The target was a DUF4258 domain-containing protein from Methylobacteriaceae, with this sequence: MPAVALALVAAPPADPSPPPDCVSHDRSGGYRAHVTLHALRRFADRVMGLEPVLEGLSDREAVEAVTGLGYDVPGIRAWLAYYGYPGPRYGARGVVVGRVGLVLQGPRVVTVVMRGA

Its site offered an exposed strand edge, a valine-rich patch beside an arginine, a helical stretch bearing several tyrosines, and a largely nonpolar N-terminal tail.

The starting design was an 88-residue minibinder: SALEAFLALTRKYEEFIDEIQRRFGEAGLEVAIYLTASPLVLVHPADPKVDLPPFMEVGERVYEKLSKEIGLETHSSPEAMVEAGKRR

Here is the predicted structure of the unmutated complex.
């Protein structure tokens, strides 16, 4: 088995509004990934199950369609930006949350995949 | 490409990823697993609102067992882990 280091860290709060009376223990160090349109589109395709609805659209058109259907695209972007923070902070190449894989390149979430079936 | 690098890392660490998710899942916790360019892996709760002491207790049990079974390196923080990787 390859050597694998394990560090246990608390994830910082996802809420973008700082509480006025609380000390922040943001384990991301304030880092957030840049979320590409392609990553947003693939999240909608694969995690939200919208690929049949979005087929044939450009990434921009697809994200606009997801917005038009009433989904919380800013919330999806914030979720990806938060969990992608190890890219800009630690040089991570990927994040796995459940079956969701965030593909990282530098400071960016460049696409989203689903692991397994 | 970035996708190919991601797939190579997830394939290389497939058993580790599955075991970590299984062990935390038995305690009802979902985790985020970060794959760095080195063999170092960061684990933390997926839900930022998770109560830390129960998570840390579960994590210590999982970590100790896996360390004995597959030789995990111990680091006191993500910063220490990244620094150790630079020295390799």
């Amino acid at each position: 088995m390859p050597a694998v280091a394990l560090a246990l860290v608390a994830a910082p709060p996802a809420d973008p509004s700082p509480p006025p009376d609380c000390v922040s223990h943001d384990r991301s160090g304030g880092y957030r990934a840049h979320v590409t349109l392609h990553a947003l589109r693939r999240f909608a395709d694969r995690v939200m199950g919208l690929e049949p609805v979005l087929e044939g659209l450009s990434d921009r058109e697809a994200v606009e369609a997801v917005t038009g259907l009433g989904y919380d695209v800013p919330g999806i972007r914030a979720w990806l930006a938060y969990y992608g923070y190890p890219g800009p902070r630690y040089g991570a190449r990927g994040v796995v949350v459940g079956r969701v894989g965030l593909v990282l390149q530098g400071p960016r979430v460049v696409t989203v995949v689903m692991r397994g079936a | 490409s970035a996708l190919e690098a991601f797939l190579a890392l997830t394939r290389k660490y497939e058993e580790f990823i599955d075991e970590i998710q299984r062990r935390f899942g038995e305690a009802g916790l979902e985790v985020a697993i970060y794959l760095t360019a080195s063999p170092l892996v960061l684990v933390h709760p997926a839900d930022p609102k998770v109560d830390l002491p129960p998570f840390m207790e579960v994590g210590e049990r999982v970590y100790e067992k896996l360390s004995k079974e597959i030789g995990l390196e111990t680091h006191s923080s993500p910063e220490a882990m990244v620094e150790a990787g630079k020295r390799r």

Every structure and every effect on binding described here was computed, not measured. At the start, the binder's first strand paired with target Arg93, Gly94 and Val96, its first helix covered the valine patch, and its other two strands held the tail. All mutations were made in the binder, and this design was the first lead.

Trial 1 combined I33L and Y63I. Ile33, in the first strand, made a backbone hydrogen bond with target Val96, and Tyr63, in the second helix, rested on target Leu6. The variant was predicted to bind less tightly than the starting design. Both contacts survived, so they did not explain the loss.

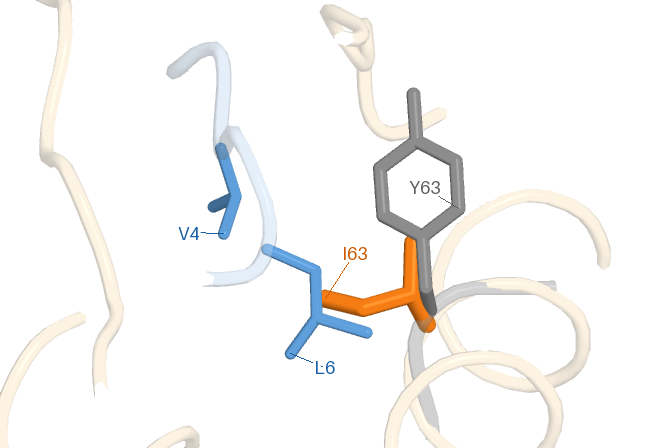
Y63I is shown near target Val4 and Leu6, with the old side chain gray, the new one orange and the target's residues blue. Here and below, any dashes link polar atoms that lie close in one sampled model; only those that persist from model to model count as bonds in the text.

Trial 2 made A2W, F6L and P48R. In the first helix, Ala2 touched target Gln105 and Phe6 covered the patch around Val103 and Val113, while loop residue Pro48 grazed target Tyr82 and Tyr83. Against the current lead, predicted binding was judged far worse. Trp2 added target Val103 and Val110, and Arg48 met Tyr82, but Leu6 lost Gly101, Leu102 and Val113. Leucine may have been too small to replace the ring.

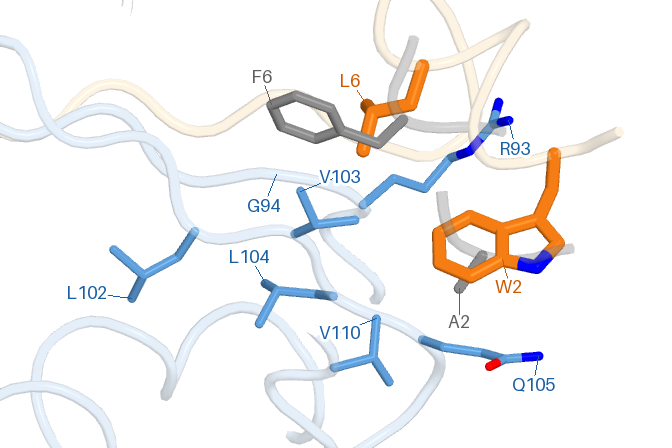
F6L and A2W are shown with target Gly94, Val103, Gln105 and Val110.

Trial 3 brought L35F, F55W and V82G. Leu35 paired with the backbone of target Arg93 and Gly94, Phe55 lay against target Leu8, and Val82 brushed target Tyr90. With these, the modelled binder held the target less firmly. Phe35 added target Val96 and the other two kept their partners, but binder Ala37 and Val43 each lost a contact. No single cause stood out.

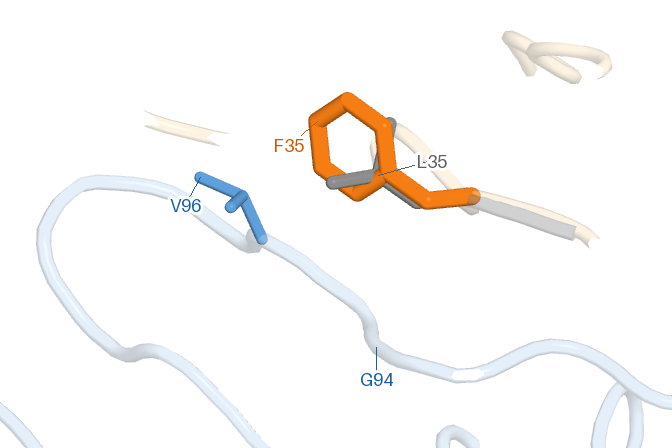
L35F is shown beside target Gly94 and Val96.

Trial 4 tried T10E, P39G and Y63V. Thr10, in the first helix, hardly reached target Val96, while Pro39 and Tyr63 touched the target's tail at Ala3 and Leu6. This variant was predicted to bind more tightly and became the current lead. Glu10 formed a salt bridge with target Arg115, whereas Gly39 and Val63 let go of the tail. The new charge pair probably outweighed the lost packing.

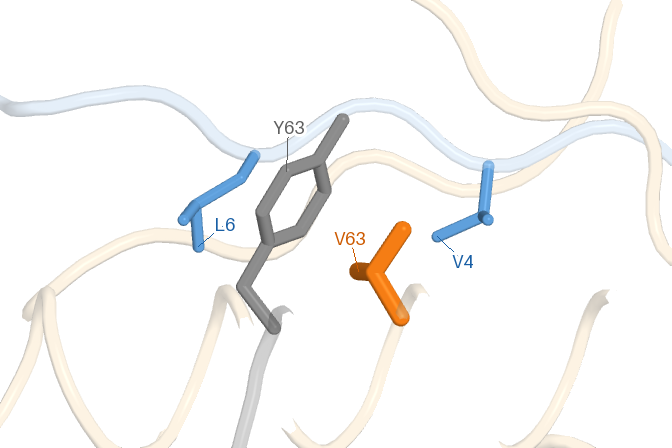
Y63V is shown with target Val4 and Leu6.

Trial 5 combined A32S, I33W and F55A. Ala32 sat against target Tyr83, Ile33 paired with target Val96, and Phe55 by now had no steady partner. Computed binding was judged far worse than the current lead's. Ser32 touched target Val97 instead, and Trp33 spread onto Val96 and Arg115. A polar group or a bulky ring may have suited this closely fitted strand poorly.

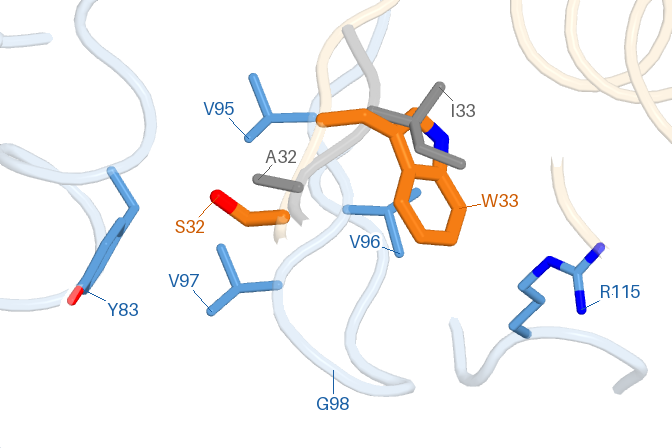
I33W and A32S are shown among target Tyr83, Val96, Val97 and Arg115.

Trial 6 made A2L, L35F, L72E and H75Y. Ala2 touched target Gln105, and Leu35 lay on target Gly94 and Val96. In the third strand, Leu72 met target Val4 and His75 skimmed Ala5 and Leu6. The resulting binder was expected to hold the target far less firmly. Tyr75 gained a backbone bond to target Leu6, but binder Glu73 lost its own to Val4, and binder Glu79 lost a salt bridge to Arg89. Placing charged Glu72 against a valine was one plausible cost.

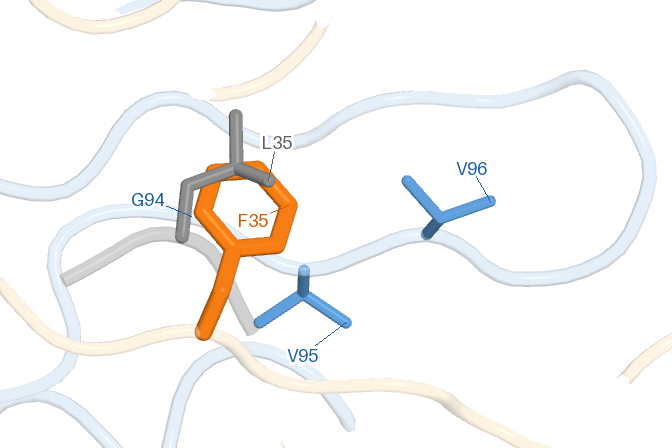
L35F is shown against target Gly94, Val95 and Val96.

Trial 7 introduced E14S, K49R, G71N and H75F. Glu14 grazed target Arg115, Lys49 had no steady partner, and Gly71 and His75 only brushed the tail. The variant was predicted to bind more tightly and became the current lead. Ser14 hydrogen-bonded to target Arg115, Asn71 and Phe75 made backbone bonds with target Val4 and Leu6, and Arg49 stayed free. Either the small hydroxyl beside the arginine or better pairing with the tail could have helped.

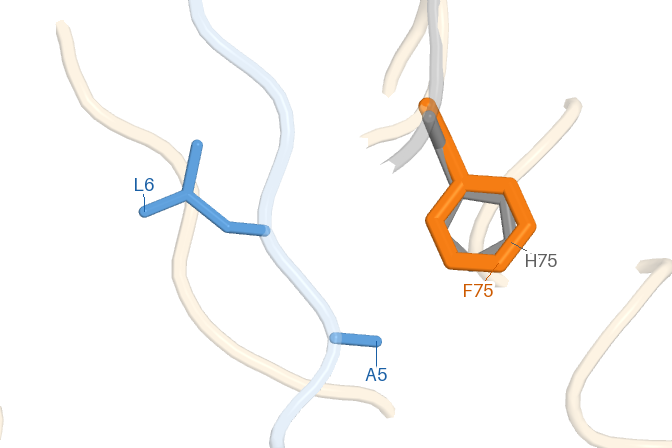
H75F is shown with target Ala5 and Leu6, the old binder laid onto the new pose.

Trial 8 paired R61E with V63Y in the second helix. Arg61 had no steady contact, and Val63 had come to rest on target Leu6. Predicted binding was judged better, making this the current lead. Neither new residue held the target, but the pose shifted, bringing binder Phe6 onto target Val96 and binder Leu40 and Leu42 onto target Tyr90. The benefit seemed indirect, perhaps arising from that nonpolar packing.

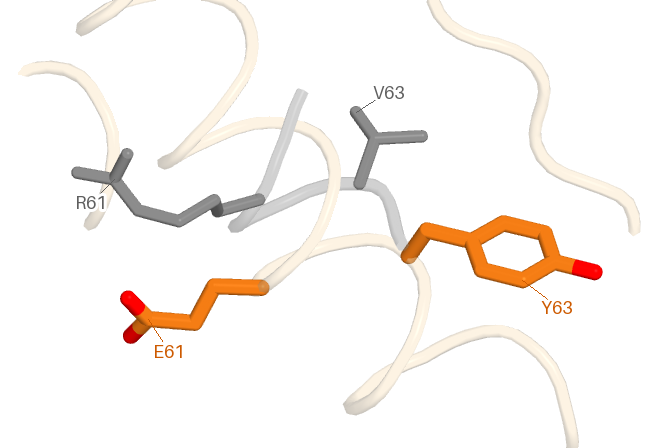
V63Y and R61E are shown with the old binder laid onto the new pose.

Trial 9 tested A5W, I33M and L35T. Ala5 lay just within reach of target Arg93, while Ile33 and Leu35 paired with the target's strand edge. With these, the binder was predicted to hold the target far less firmly. No reliable pose emerged, so a disturbed first strand remained only a guess.

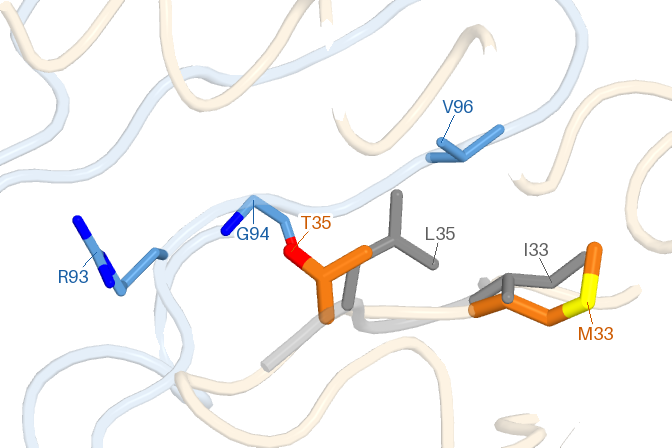
L35T and I33M are shown with target Arg93, Gly94 and Val96.

Trial 10 made E10R, L40P, E79R and R88S. Glu10 bridged to target Arg115, Leu40 and Arg88 leaned on target Tyr90, and Glu79 grazed target Tyr85. The variant was predicted to bind far less tightly than the current lead. In a shifted pose, Arg10 put a positive charge beside target Arg115, and the other three had no steady contact. Repulsion probably contributed, and proline may have distorted the second strand.

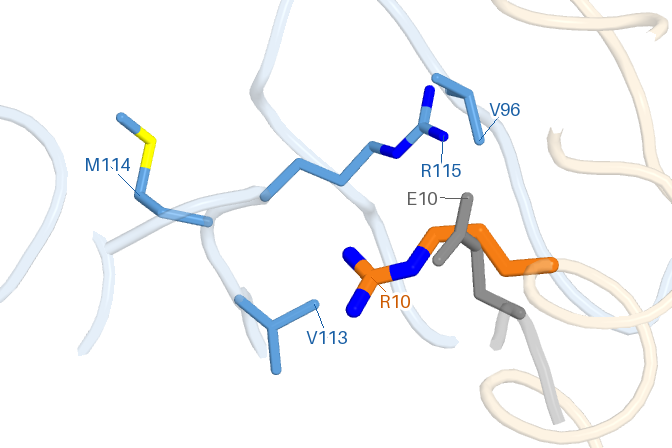
E10R is shown near target Val96, Val113 and Arg115.

Trial 11 combined E10T, E15R, N71G and F75H. Glu10 had its salt bridge, Glu15 and Asn71 had no steady partners in the current lead, and Phe75 brushed target Tyr90. Computed binding was judged far worse. The pose moved, Thr10 scarcely reached target Arg115, and His75 skimmed the tail. Losing the salt bridge was the simplest explanation, though it was not tested alone.

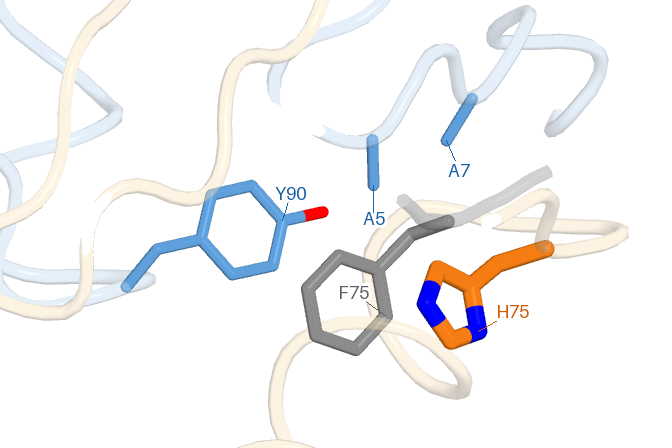
F75H is shown with target Ala5, Ala7 and Tyr90.

Trial 12 brought E10Q, A32V, I33Y and L35S. Glu10 engaged target Arg115, Ala32 sat on target Tyr83, and Ile33 and Leu35 supplied the backbone pairing. So changed, the modelled binder held the target far less firmly. Its placement was too uncertain to read contacts from, but the neutralized charge and the remodelled strand were both suspects.

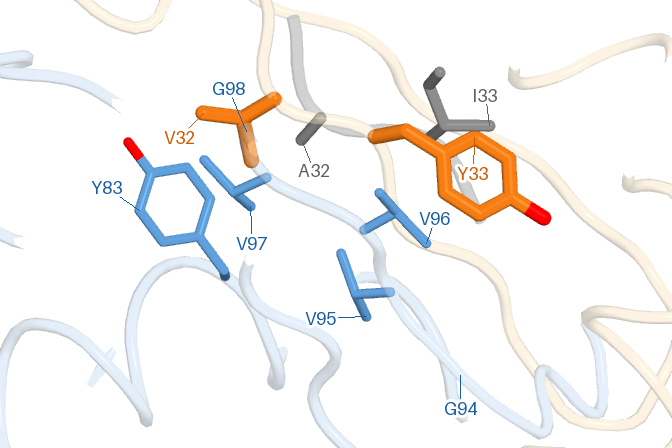
A32V and I33Y are shown near target Tyr83 and Val96, the variant laid onto the earlier design's pose.

Trial 13 made M81E and R88K. Met81, in the third helix, lay across target Pro86 and Tyr90, and terminal Arg88 also touched that tyrosine. The variant was predicted to bind less tightly. The pose shifted, and neither new residue kept a steady contact. A carboxylate was probably a poor substitute for methionine against those two rings.

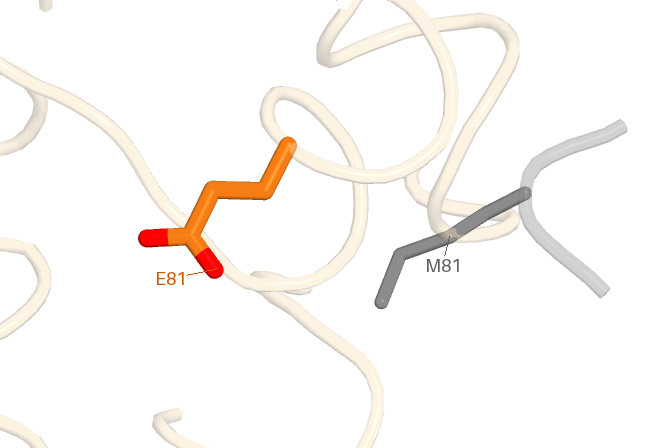
M81E is shown with the old binder laid onto the new pose.

Trial 14 tried A37Y, L42F and G85L. Loop residue Ala37 grazed target Gly91 and Arg93, while Leu42 rested on target Tyr90 and the backbone of Gly85 hydrogen-bonded to it. Against the current lead, predicted binding was judged worse. Tyr37 gained a backbone bond with target Gly91, and Leu85 touched Tyr90. However, that tyrosine lost its hydrogen bonds to binder positions 81 and 85, and Phe42 hardly reached it. Larger side chains may have crowded its niche.

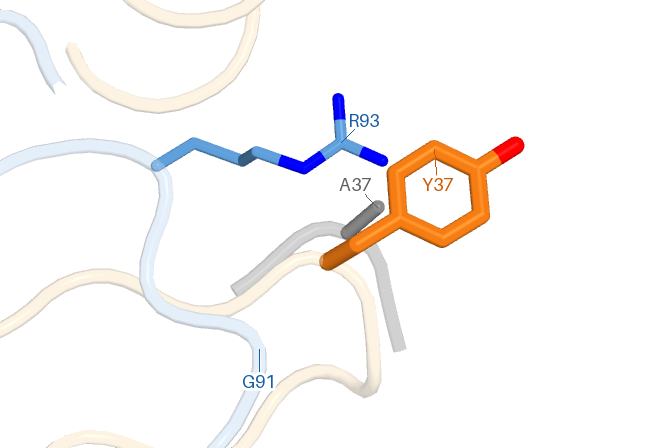
A37Y is shown beside target Gly91 and Arg93.

Trial 15 combined F6L, E10W, V31E and A46I. Phe6 covered the valine patch, Glu10 paired with target Arg115, Val31 skimmed the strand edge, and Ala46 met target Tyr83. With these, the binder was expected to hold the target far less firmly. In a different pose, Leu6 covered less of the patch, Ile46 lacked the backbone bond to target Tyr83, and Trp10 spread widely without a salt bridge. Its broad contact apparently could not repay those losses.

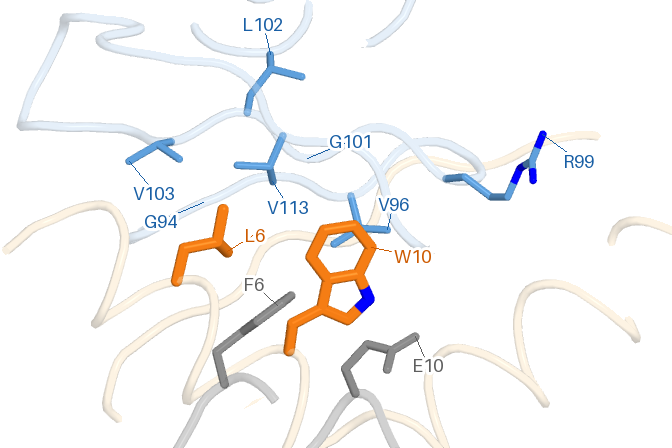
F6L and E10W are shown with target Val96, Val103 and Val113, the old binder laid onto the new pose.

Trial 16 introduced I33V, Y34N, A84F and G85W. Ile33 paired with target Val96, and Tyr34 nestled among target Tyr83, Pro86, Gly87, Ala92 and Val95, hydrogen-bonding to the Tyr83 backbone. Ala84 brushed target Tyr90, and Gly85 bonded to it. The variant was predicted to bind far less tightly. Val33 kept its pairing as the pose shifted, but Asn34 retained only target Pro86, and neither new ring found a partner. Emptying the space that Tyr34 had filled was a likely cost.

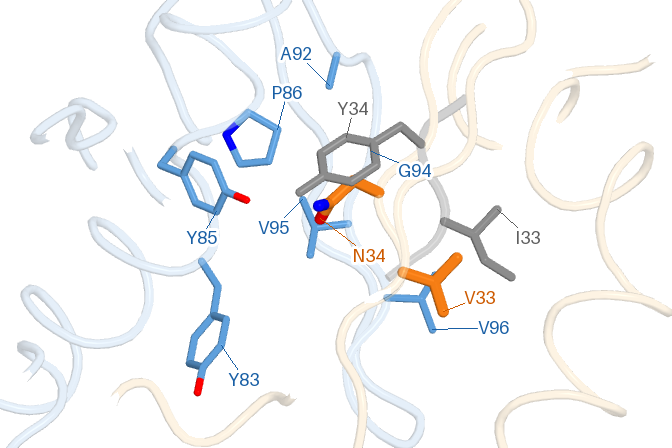
Y34N and I33V are shown among target Tyr83, Pro86, Val95 and Val96.

Trial 17 made E10I, P78A and E79R. Glu10 held target Arg115, while in the third helix Pro78 lay against target Tyr82, Tyr85 and Pro86, and Glu79 grazed Tyr85. Computed binding was judged worse. The pose shifted, Ala78 kept only target Tyr85, and Ile10 and Arg79 made merely glancing contacts. Both the lost charge pair and the lost proline packing could have mattered.

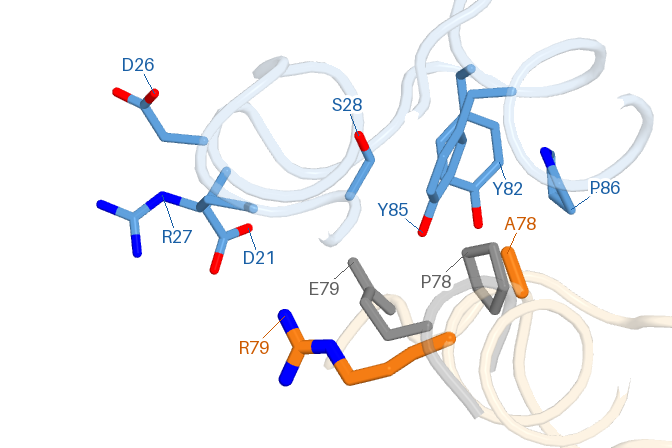
P78A and E79R are shown near target Asp21, Tyr82, Tyr85 and Pro86.

Trial 18 tested A2L, Y34F, L40W and K86Q. Ala2 touched target Gln105, Tyr34 bonded to target Tyr83, and Leu40 and Lys86 rested on target Tyr90 and Arg89, respectively. With these, the modelled binder held the target far less firmly. Leu2 kept its partner in a shifted pose, but Trp40 and Gln86 lost theirs. Phe34 still packed, without the hydrogen bond, suggesting that the tyrosine's hydroxyl had helped set the pose.

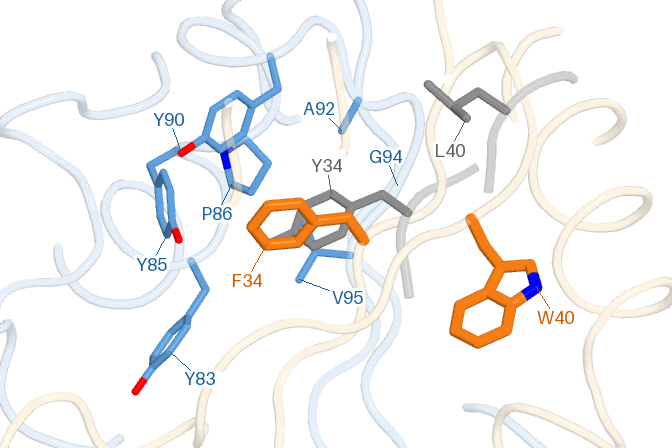
Y34F and L40W are shown with target Tyr83, Pro86, Tyr90 and Val95.

Trial 19 combined E10T, E15R, L52V and F75H. Glu10 bridged to target Arg115, Glu15 and Leu52 had no steady partners, and Phe75 brushed target Tyr90. The variant was predicted to bind far less tightly than the current lead. The pose shifted, with Val52 reaching target Ala10 and His75 pairing with target Leu6, while Thr10 lost the bridge. Renewed contact with the tail apparently did not compensate.

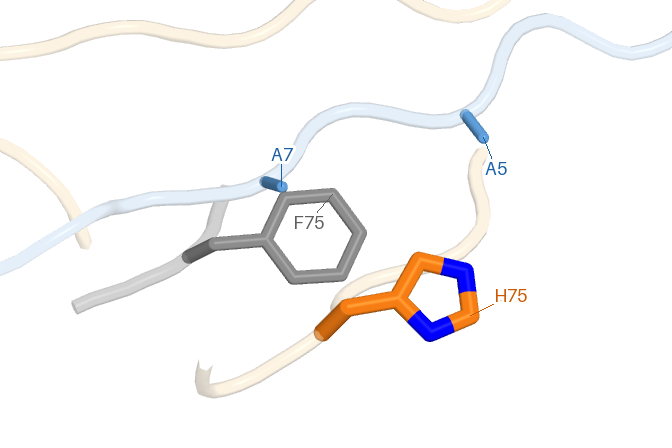
F75H is shown with target Ala5 and Ala7, the old binder laid onto the new pose.

The best design overall came from trial 8. It carried T10E, E14S, P39G, K49R, R61E, G71N and H75F, with Tyr63 restored. Its interface was confidently modelled, and it was predicted to bind far better than the start. Its sequence was: SALEAFLALERKYSEFIDEIQRRFGEAGLEVAIYLTASGLVLVHPADPRVDLPPFMEVGEEVYEKLSKEINLETFSSPEAMVEAGKRR

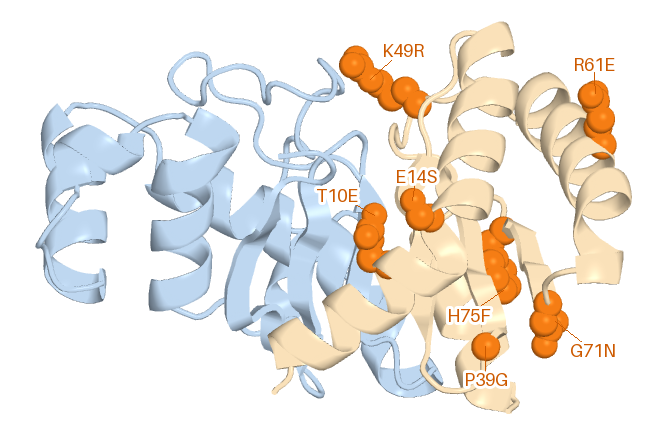
The final complex is shown with the target pale blue, the binder pale orange and the side chains that differ from the start as orange spheres.

So what did this target want from a binder? Mutations always came in groups, so the lessons for single positions were inferences. The predictions favored a first strand paired with target Arg93, Gly94 and Val96, carrying small Ala32, aliphatic Ile33 and Leu35, and Tyr34 with both ring and hydroxyl. On the first helix, they favored aromatic Phe6 over the valine patch, with acidic Glu10 and Asp18 and small, polar Ser14 around target Arg115. Against the target's helical stretch, they favored nonpolar Leu40, Leu42, Pro78 and Met81, with Gly85 leaving room for target Tyr90.

They disfavored variants that removed or reversed the charge at binder position 10, shrank the rings at 6 or 34, added bulk to the first strand or around target Tyr90, or set a charge against nonpolar surface. The target's tail appeared dispensable, since the best design had no firm hold on it.